# Swap by swap: a nanobody against a fungal TUDOR domain-containing protein

Our target is the hypervirulence associated protein TUDOR domain-containing protein from Onygenales.

Target sequence: MSYSVYRVASAGLPRDHHAIFVETSENGEKTGHLFQVKGNIQNGMSFEQRPEGQPEASSSFIDKQEIGAVTHANYYRI

Starting nanobody, numbered sequentially along the chain: QVQLVESGGGLVQAGGSLRLSCAASGFTSSTNTRAWYRQAPGKEREWVAAIIRNNGKETYADSVKGRFTISRDNAKNTVYLQMNSLKPEDTAVYYCYVYANNQYWGQGTQVTVSA

Predicted complex (target, then binder):
Amino acid sequence: MSYSVYRVASAGLPRDHHAIFVETSENGEKTGHLFQVKGNIQNGMSFEQRPEGQPEASSSFIDKQEIGAVTHANYYRI
Amino acid sequence: QVQLVESGGGLVQAGGSLRLSCAASGFTSSTNTRAWYRQAPGKEREWVAAIIRNNGKETYADSVKGRFTISRDNAKNTVYLQMNSLKPEDTAVYYCYVYANNQYWGQGTQVTVSA
Repeated sequence: MSYSVYRVASAGLPRDHHAIFVETSENGEKTGHLFQVKGNIQNGMSFEQRPEGQPEASSSFIDKQEIGAVTHANYYRI
Repeated sequence: QVQLVESGGGLVQAGGSLRLSCAASGFTSSTNTRAWYRQAPGKEREWVAAIIRNNGKETYADSVKGRFTISRDNAKNTVYLQMNSLKPEDTAVYYCYVYANNQYWGQGTQVTVSA
């Protein structure tokens, strides 16, 4: 069993944002979790994870592109 | 330049069907993400359905699952929205959307569902 992994682009200021979306479908069909990095190299980067419905439903959505898959087992090891 | 032309809107009774078309020109890729959005009077625009770039998977808003089908004809560079079991709540202007290095929107086509 594998989860699809997507890169999601969203509108933002000053630039568009990119995040990783893992489609686990735990909270409904094609739902999952968003993973994104915040901060800067000088002060350190922090990792953010949050539940996400379908990314397309966000008012800021630009694009979603599948970049791979992760097995169920490997997803829960990280 | 990219142009998107929607067609197929109109007036239909509840329970009826319509098929919307979105013909695209001005770009060569057939694998771009395509979507339909809609906006009812006094409401914010909302996502309806999408075909995701490269993998071609179809996604749907919860409010239309099982009733609407998004599809594409790559030879015609056209995306369709088959709308079945229409409800008055589906009344809106429907917009075609393409992401191709930029966001592109069609002019919209009116769908009106009467009781």

Every structure and every effect on binding described here is a computed prediction, not a measurement.

## CDR3 and CDR2 side chains

We begin in the binder's CDR3 with Q103R, and predicted binding is stronger. The glutamine rests against target I62, and so does the arginine, while binder N55 loses its packing against target E66. Arginine's longer chain may cover the isoleucine better, though the contacts show no clear cause. We carry Q103R forward, and this becomes our working design.

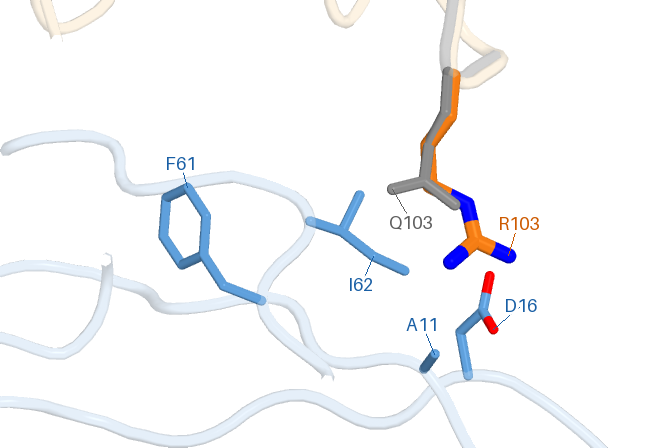
Q103R, with the old side chain in gray, the new one in orange, and target A11, D16, F61 and I62 in blue. Here and below, any dashes link polar atoms that lie close in one sampled model; the text counts only contacts that most of the models share.

Now to CDR2, where the design with E58Y ranks lower. Glutamate and tyrosine each only graze target K30 in these models, so the contacts leave the drop unexplained. We keep the glutamate.

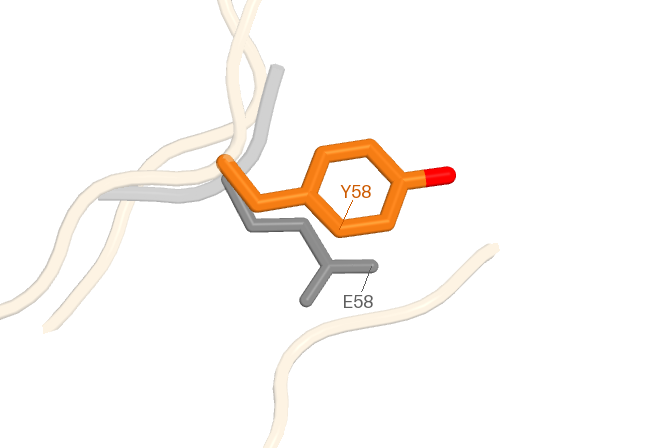
E58Y, with no target residue near enough to be drawn.

In the same loop, N55D is computed to be unfavorable. The asparagine hydrogen-bonds to target E66. Aspartate has nearly the same shape, but it lacks the amide's hydrogen-bond donor and puts a negative charge beside that glutamate. Repulsion is the likely cost, and binder N55 stays.

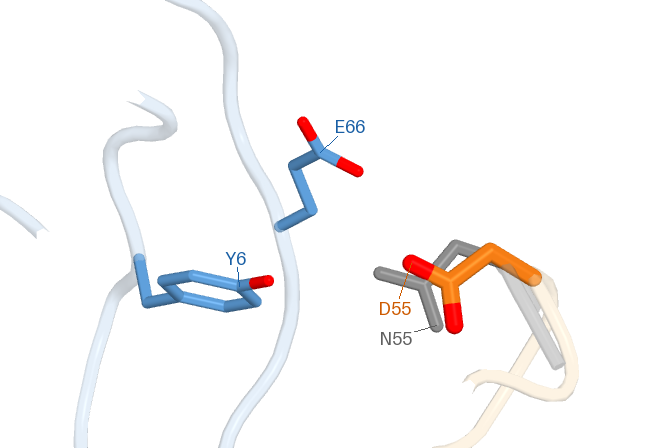
N55D beside target Y6 and E66.

Back in CDR3, R103S makes predicted binding much weaker. The arginine lies against target I62, whereas with serine the complex has no reliable modelled arrangement. Since glutamine and arginine both reach the isoleucine, a reasonable inference is that this position needs a side chain of some length.

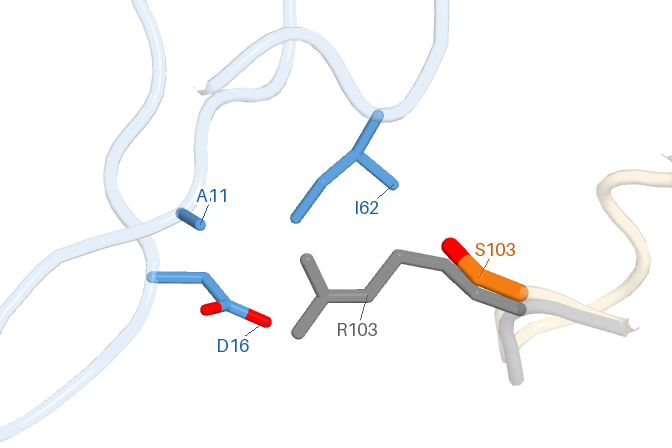
R103S laid onto the earlier design's pose, with target A11, D16 and I62.

## CDR2 and the charged patch around target K30

Our next swap is K57Q, and its predicted effect is positive. The lysine makes a hydrogen bond to target S4 and a salt bridge to target E66. Glutamine trades these for hydrogen bonds to target Y6, E23 and K64, and it leans on target K30, which binder T59 stops packing against.

Notice that giving up a salt bridge can pay. A neutral amide both donates and accepts hydrogen bonds, which plausibly suits a patch holding both acids and bases. K57Q joins Q103R in the working design.

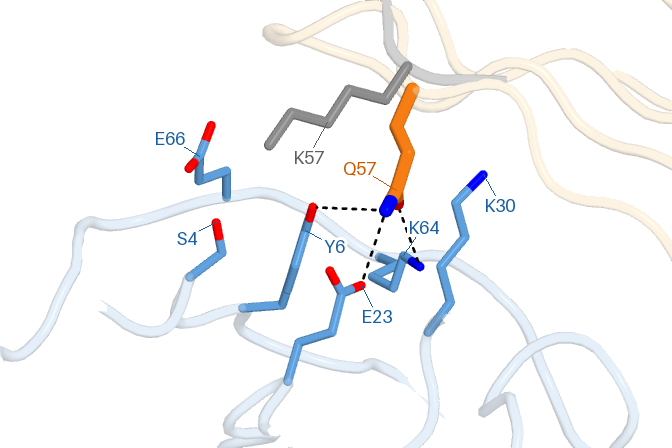
K57Q among target S4, Y6, E23, K30, K64 and E66.

Two residues along, with T59K, predicted binding is sharply reduced. The threonine sits against target E56 and hydrogen-bonds to it. You might expect lysine to pair with that glutamate, but this design cannot be placed on the target with confidence. Perhaps lysine is too long for the space, so that a complementary charge is of little use.

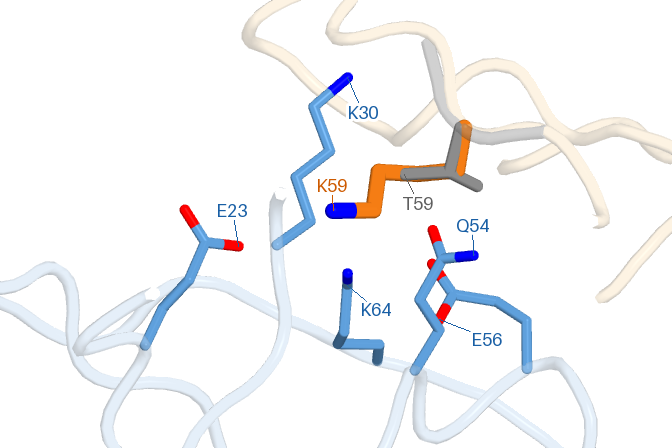
T59K laid onto the earlier design's pose, with target E23, K30, Q54, E56 and K64.

What about Q57E? It ranks lower than the working design. Glutamate keeps the hydrogen bond to target Y6 and the packing against target K30, and it forms salt bridges with target K30 and K64. But where glutamine hydrogen-bonds to target E23, we now have acid facing acid. That repulsion, perhaps with the cost of taking a charge out of water, seems to outweigh the new pairings.

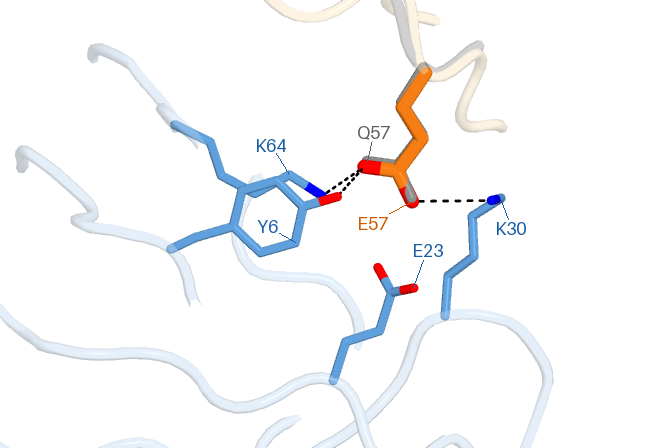
Q57E with target Y6, E23, K30 and K64.

## The target's strand at I62

In CDR3 we try Y97T, and the predicted effect is strongly negative. The tyrosine hydrogen-bonds to the backbone of target I62, while the much shorter threonine holds no lasting contact with the target. Binder R103 picks up a hydrogen bond to the backbone of target F61, but that apparently cannot replace what the tyrosine's reach provides.

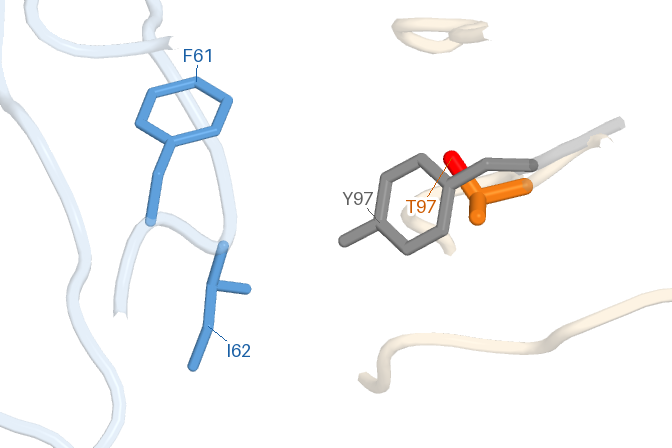
Y97T near target F61 and I62.

## Along the CDR2 loop

With Q57W, predicted binding is far weaker. We give up the glutamine that bonds to target Y6, E23 and K64, and no trustworthy pose emerges for the tryptophan design. A large, rigid ring probably fits poorly among these polar groups, and it cannot reproduce an amide's hydrogen bonding.

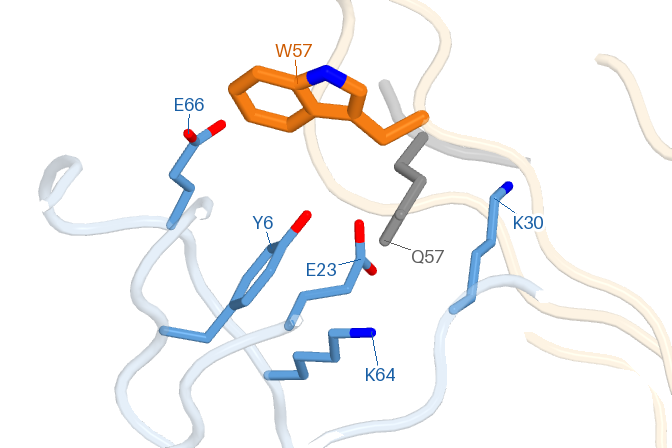
Q57W with target Y6, E23, K30, K64 and E66.

Next door, E58R leaves predicted binding essentially unchanged. In the working design, this position hydrogen-bonds to target K30 through its backbone, and it still does with arginine. A main-chain contact would explain why even reversing the charge matters so little. With nothing gained, binder E58 stays.

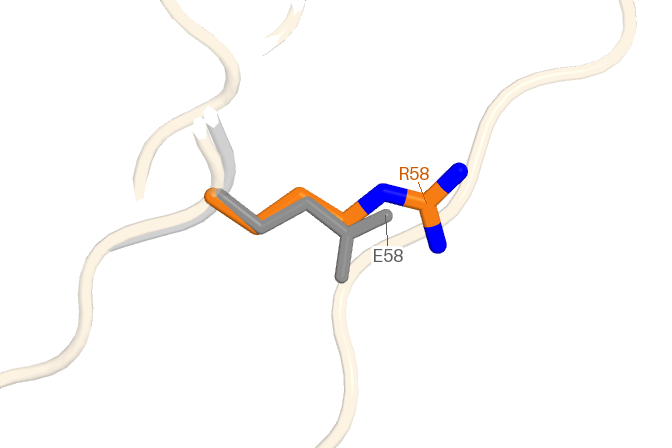
E58R, with no target residue within drawing range.

The design with N54F ranks about level with the working design. The asparagine only brushes target Q65, and phenylalanine settles against it. A ring laid on a flexible polar side chain may simply bury too little nonpolar surface to matter. We do not carry it forward.

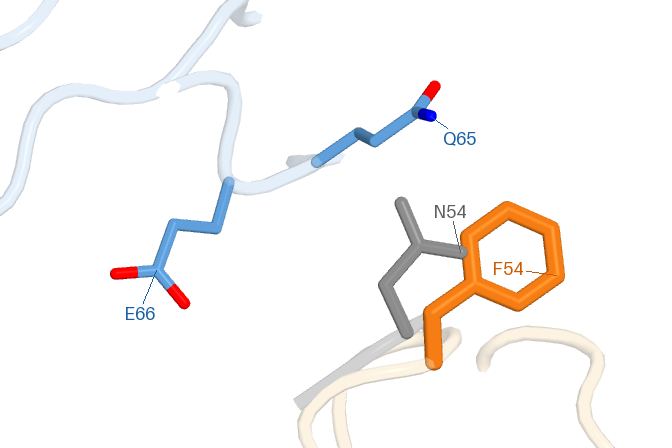
N54F beside target Q65 and E66.

One position on, N55Y is computed to be highly unfavorable. Here the asparagine hydrogen-bonds to target Y6 and E66, and tyrosine finds no stable partner on the target. The damage also spreads: binder Q57 loses its hydrogen bonds to target E23 and K64 and its packing against target K30. This suggests that the bulky ring unseats the neighboring stretch of the loop.

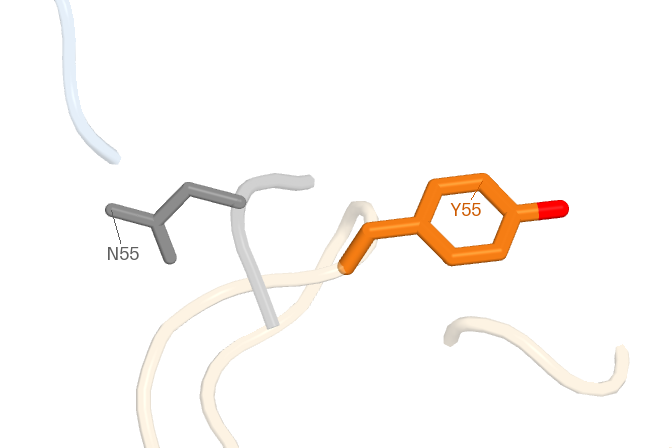
N55Y, with the old binder laid onto the new pose and no target residue close enough to draw.

## Packing against target E56 and I62 to K64

Now take I52N in CDR2, which greatly reduces predicted binding. The isoleucine is tucked against target E56 and K64, and with asparagine we get no dependable model of the complex. Remember that glutamate and lysine have hydrocarbon stems beneath their charged tips. Isoleucine probably uses those stems as a nonpolar surface, which a small amide would cover poorly.

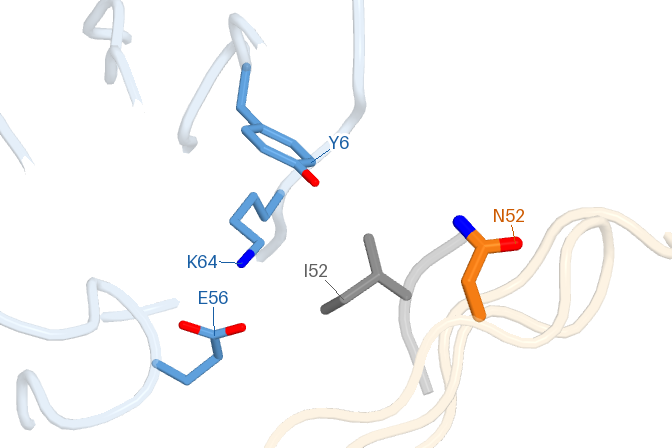
I52N laid onto the earlier design's pose, with target Y6, E56 and K64.

Over in CDR3, the Y99R design ranks far lower. The tyrosine lies across target I62 and D63. Arginine could in principle pair with the aspartate, but the binder's placement becomes too uncertain for us to read new contacts. The ring's broad, flat surface seems to be worth more here than an opposite charge.

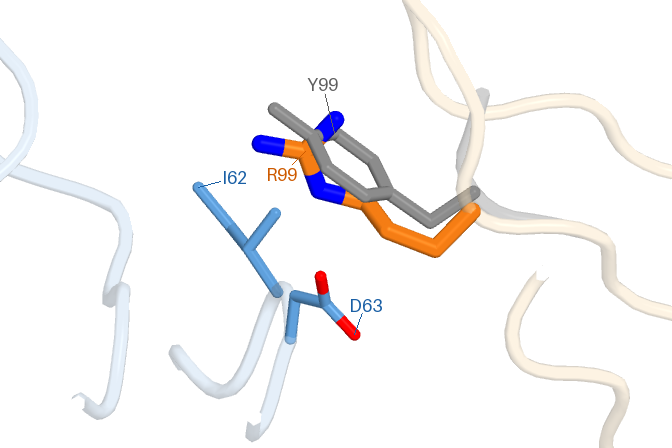
Y99R laid onto the earlier design's pose, with target I62 and D63.

Then comes I52L, and predicted binding is much weaker. Leucine keeps isoleucine's contact with target K64 but loses the one with target E56. Binder N55 also loses its hydrogen bond to target Y6, and binder Q57 its bond to target E23 and its packing against target K30. Leucine and isoleucine differ only in where they branch, so this site appears to need a particular shape as well as a nonpolar surface.

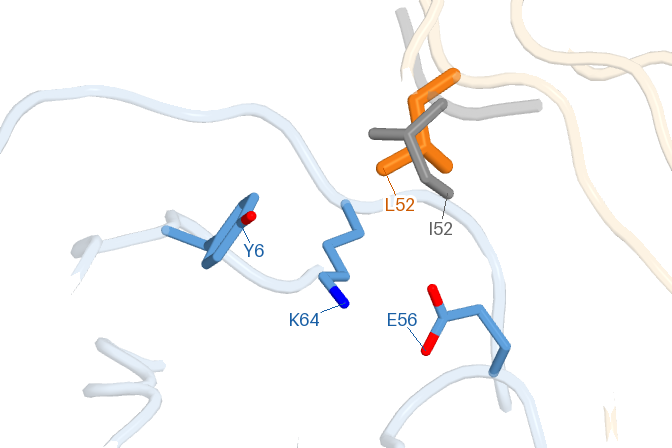
I52L with target Y6, E56 and K64.

## CDR1 and target D63

In CDR1, T33S has a large negative predicted effect. Both threonine and serine hydrogen-bond to target D63. The serine design even adds hydrogen bonds, from binder R53 to target Q65 and from binder N54 to the backbone of target E66. So the contacts do not account for this result. Threonine's methyl group may help hold the local shape, but that is a guess.

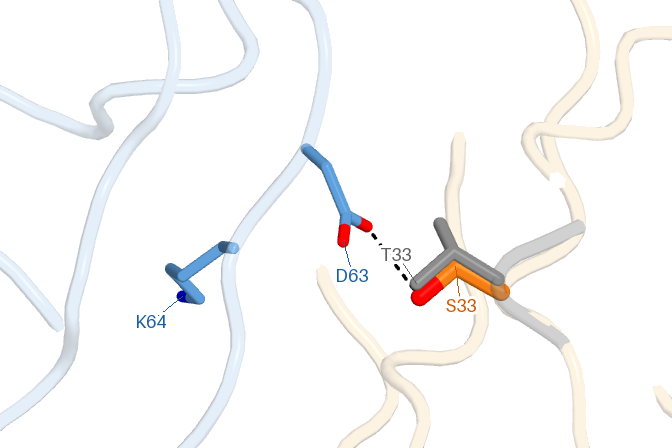
T33S beside target D63 and K64.

## CDR2 opposite target K30, Q65 and E66

With E58Q, predicted binding is about the same. The backbone hydrogen bond to target K30 persists, as it does with arginine. Acidic, basic and neutral flexible side chains thus look interchangeable here, although the tyrosine result warns us that the tolerance has limits. The working design keeps its glutamate.

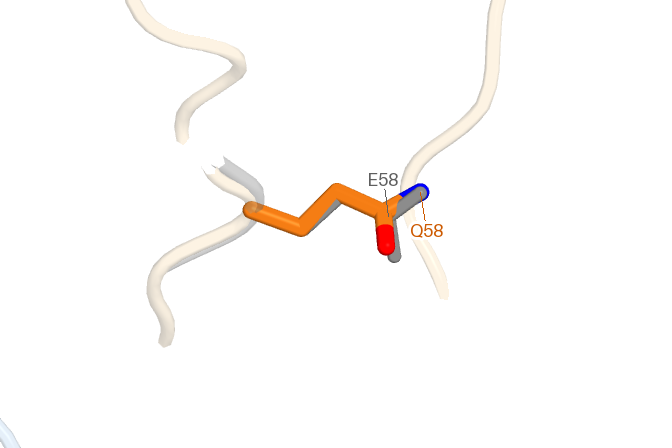
E58Q, with no target residue close enough to appear.

The N55W design ranks far below the working design. The asparagine's hydrogen bonds to target Y6 and E66 disappear, and tryptophan makes no persistent contact in their place. Binder Q57 gains a hydrogen bond to target K30 but loses the one to target K64. Together with aspartate and tyrosine, this points to a site suited to a small, neutral hydrogen-bonding group.

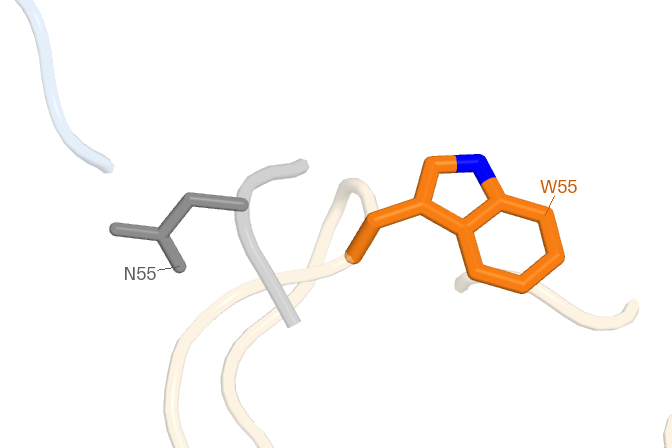
N55W, with no target residue near enough to be shown.

For N54H, the predicted effect is neutral. Histidine rests against target Q65, which the asparagine hardly reaches. As with phenylalanine, the added contact brings no computed benefit, so binder N54 stays.

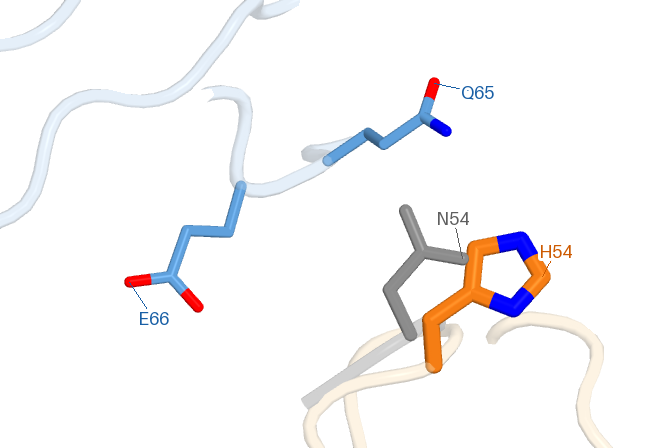
N54H beside target Q65 and E66.

## The interface as a whole

The best design overall carries Q103R and K57Q. It ranks higher than the starting nanobody, and its interface is predicted with moderate confidence.

Final sequence: QVQLVESGGGLVQAGGSLRLSCAASGFTSSTNTRAWYRQAPGKEREWVAAIIRNNGQETYADSVKGRFTISRDNAKNTVYLQMNSLKPEDTAVYYCYVYANNRYWGQGTQVTVSA

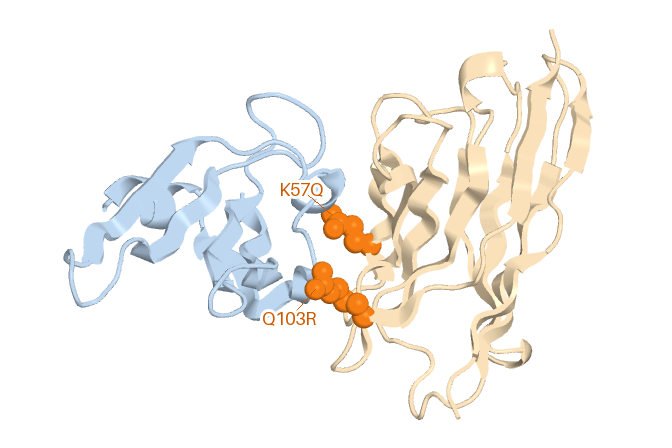
The whole final complex, with the target in pale blue, the binder in pale orange, and the side chains changed by K57Q and Q103R as orange spheres.

So what does this target want from a binder? In CDR2, the predictions favor neutral amides facing its polar surface: asparagine at 55 for target Y6 and E66, and glutamine at 57 for target Y6, E23 and K64. They favor isoleucine at 52, against target E56 and K64, and threonines at 59 and, in CDR1, at 33, bonded to target E56 and D63 respectively. In CDR3 they favor side chains that reach target I62: tyrosine at 97 for its backbone, and tyrosine at 99 and arginine at 103 for packing.

Binder W47, R53, Y60 and K65 also contact the target in the model, but no swap tests their worth. Binder positions 54 and 58 accept several side chains without predicted gain, though tyrosine at 58 is disfavored.

The predictions argue against an acid or a large ring at binder 55, a charge or a large ring at 57, and shorter side chains at 33, 97 and 103. They also disfavor placing a positive charge at 59 or 99 simply because a target acid is nearby. At 52, even leucine is a poor substitute, so on this surface the modelled fit seems to depend on a side chain's exact shape as well as its chemical class.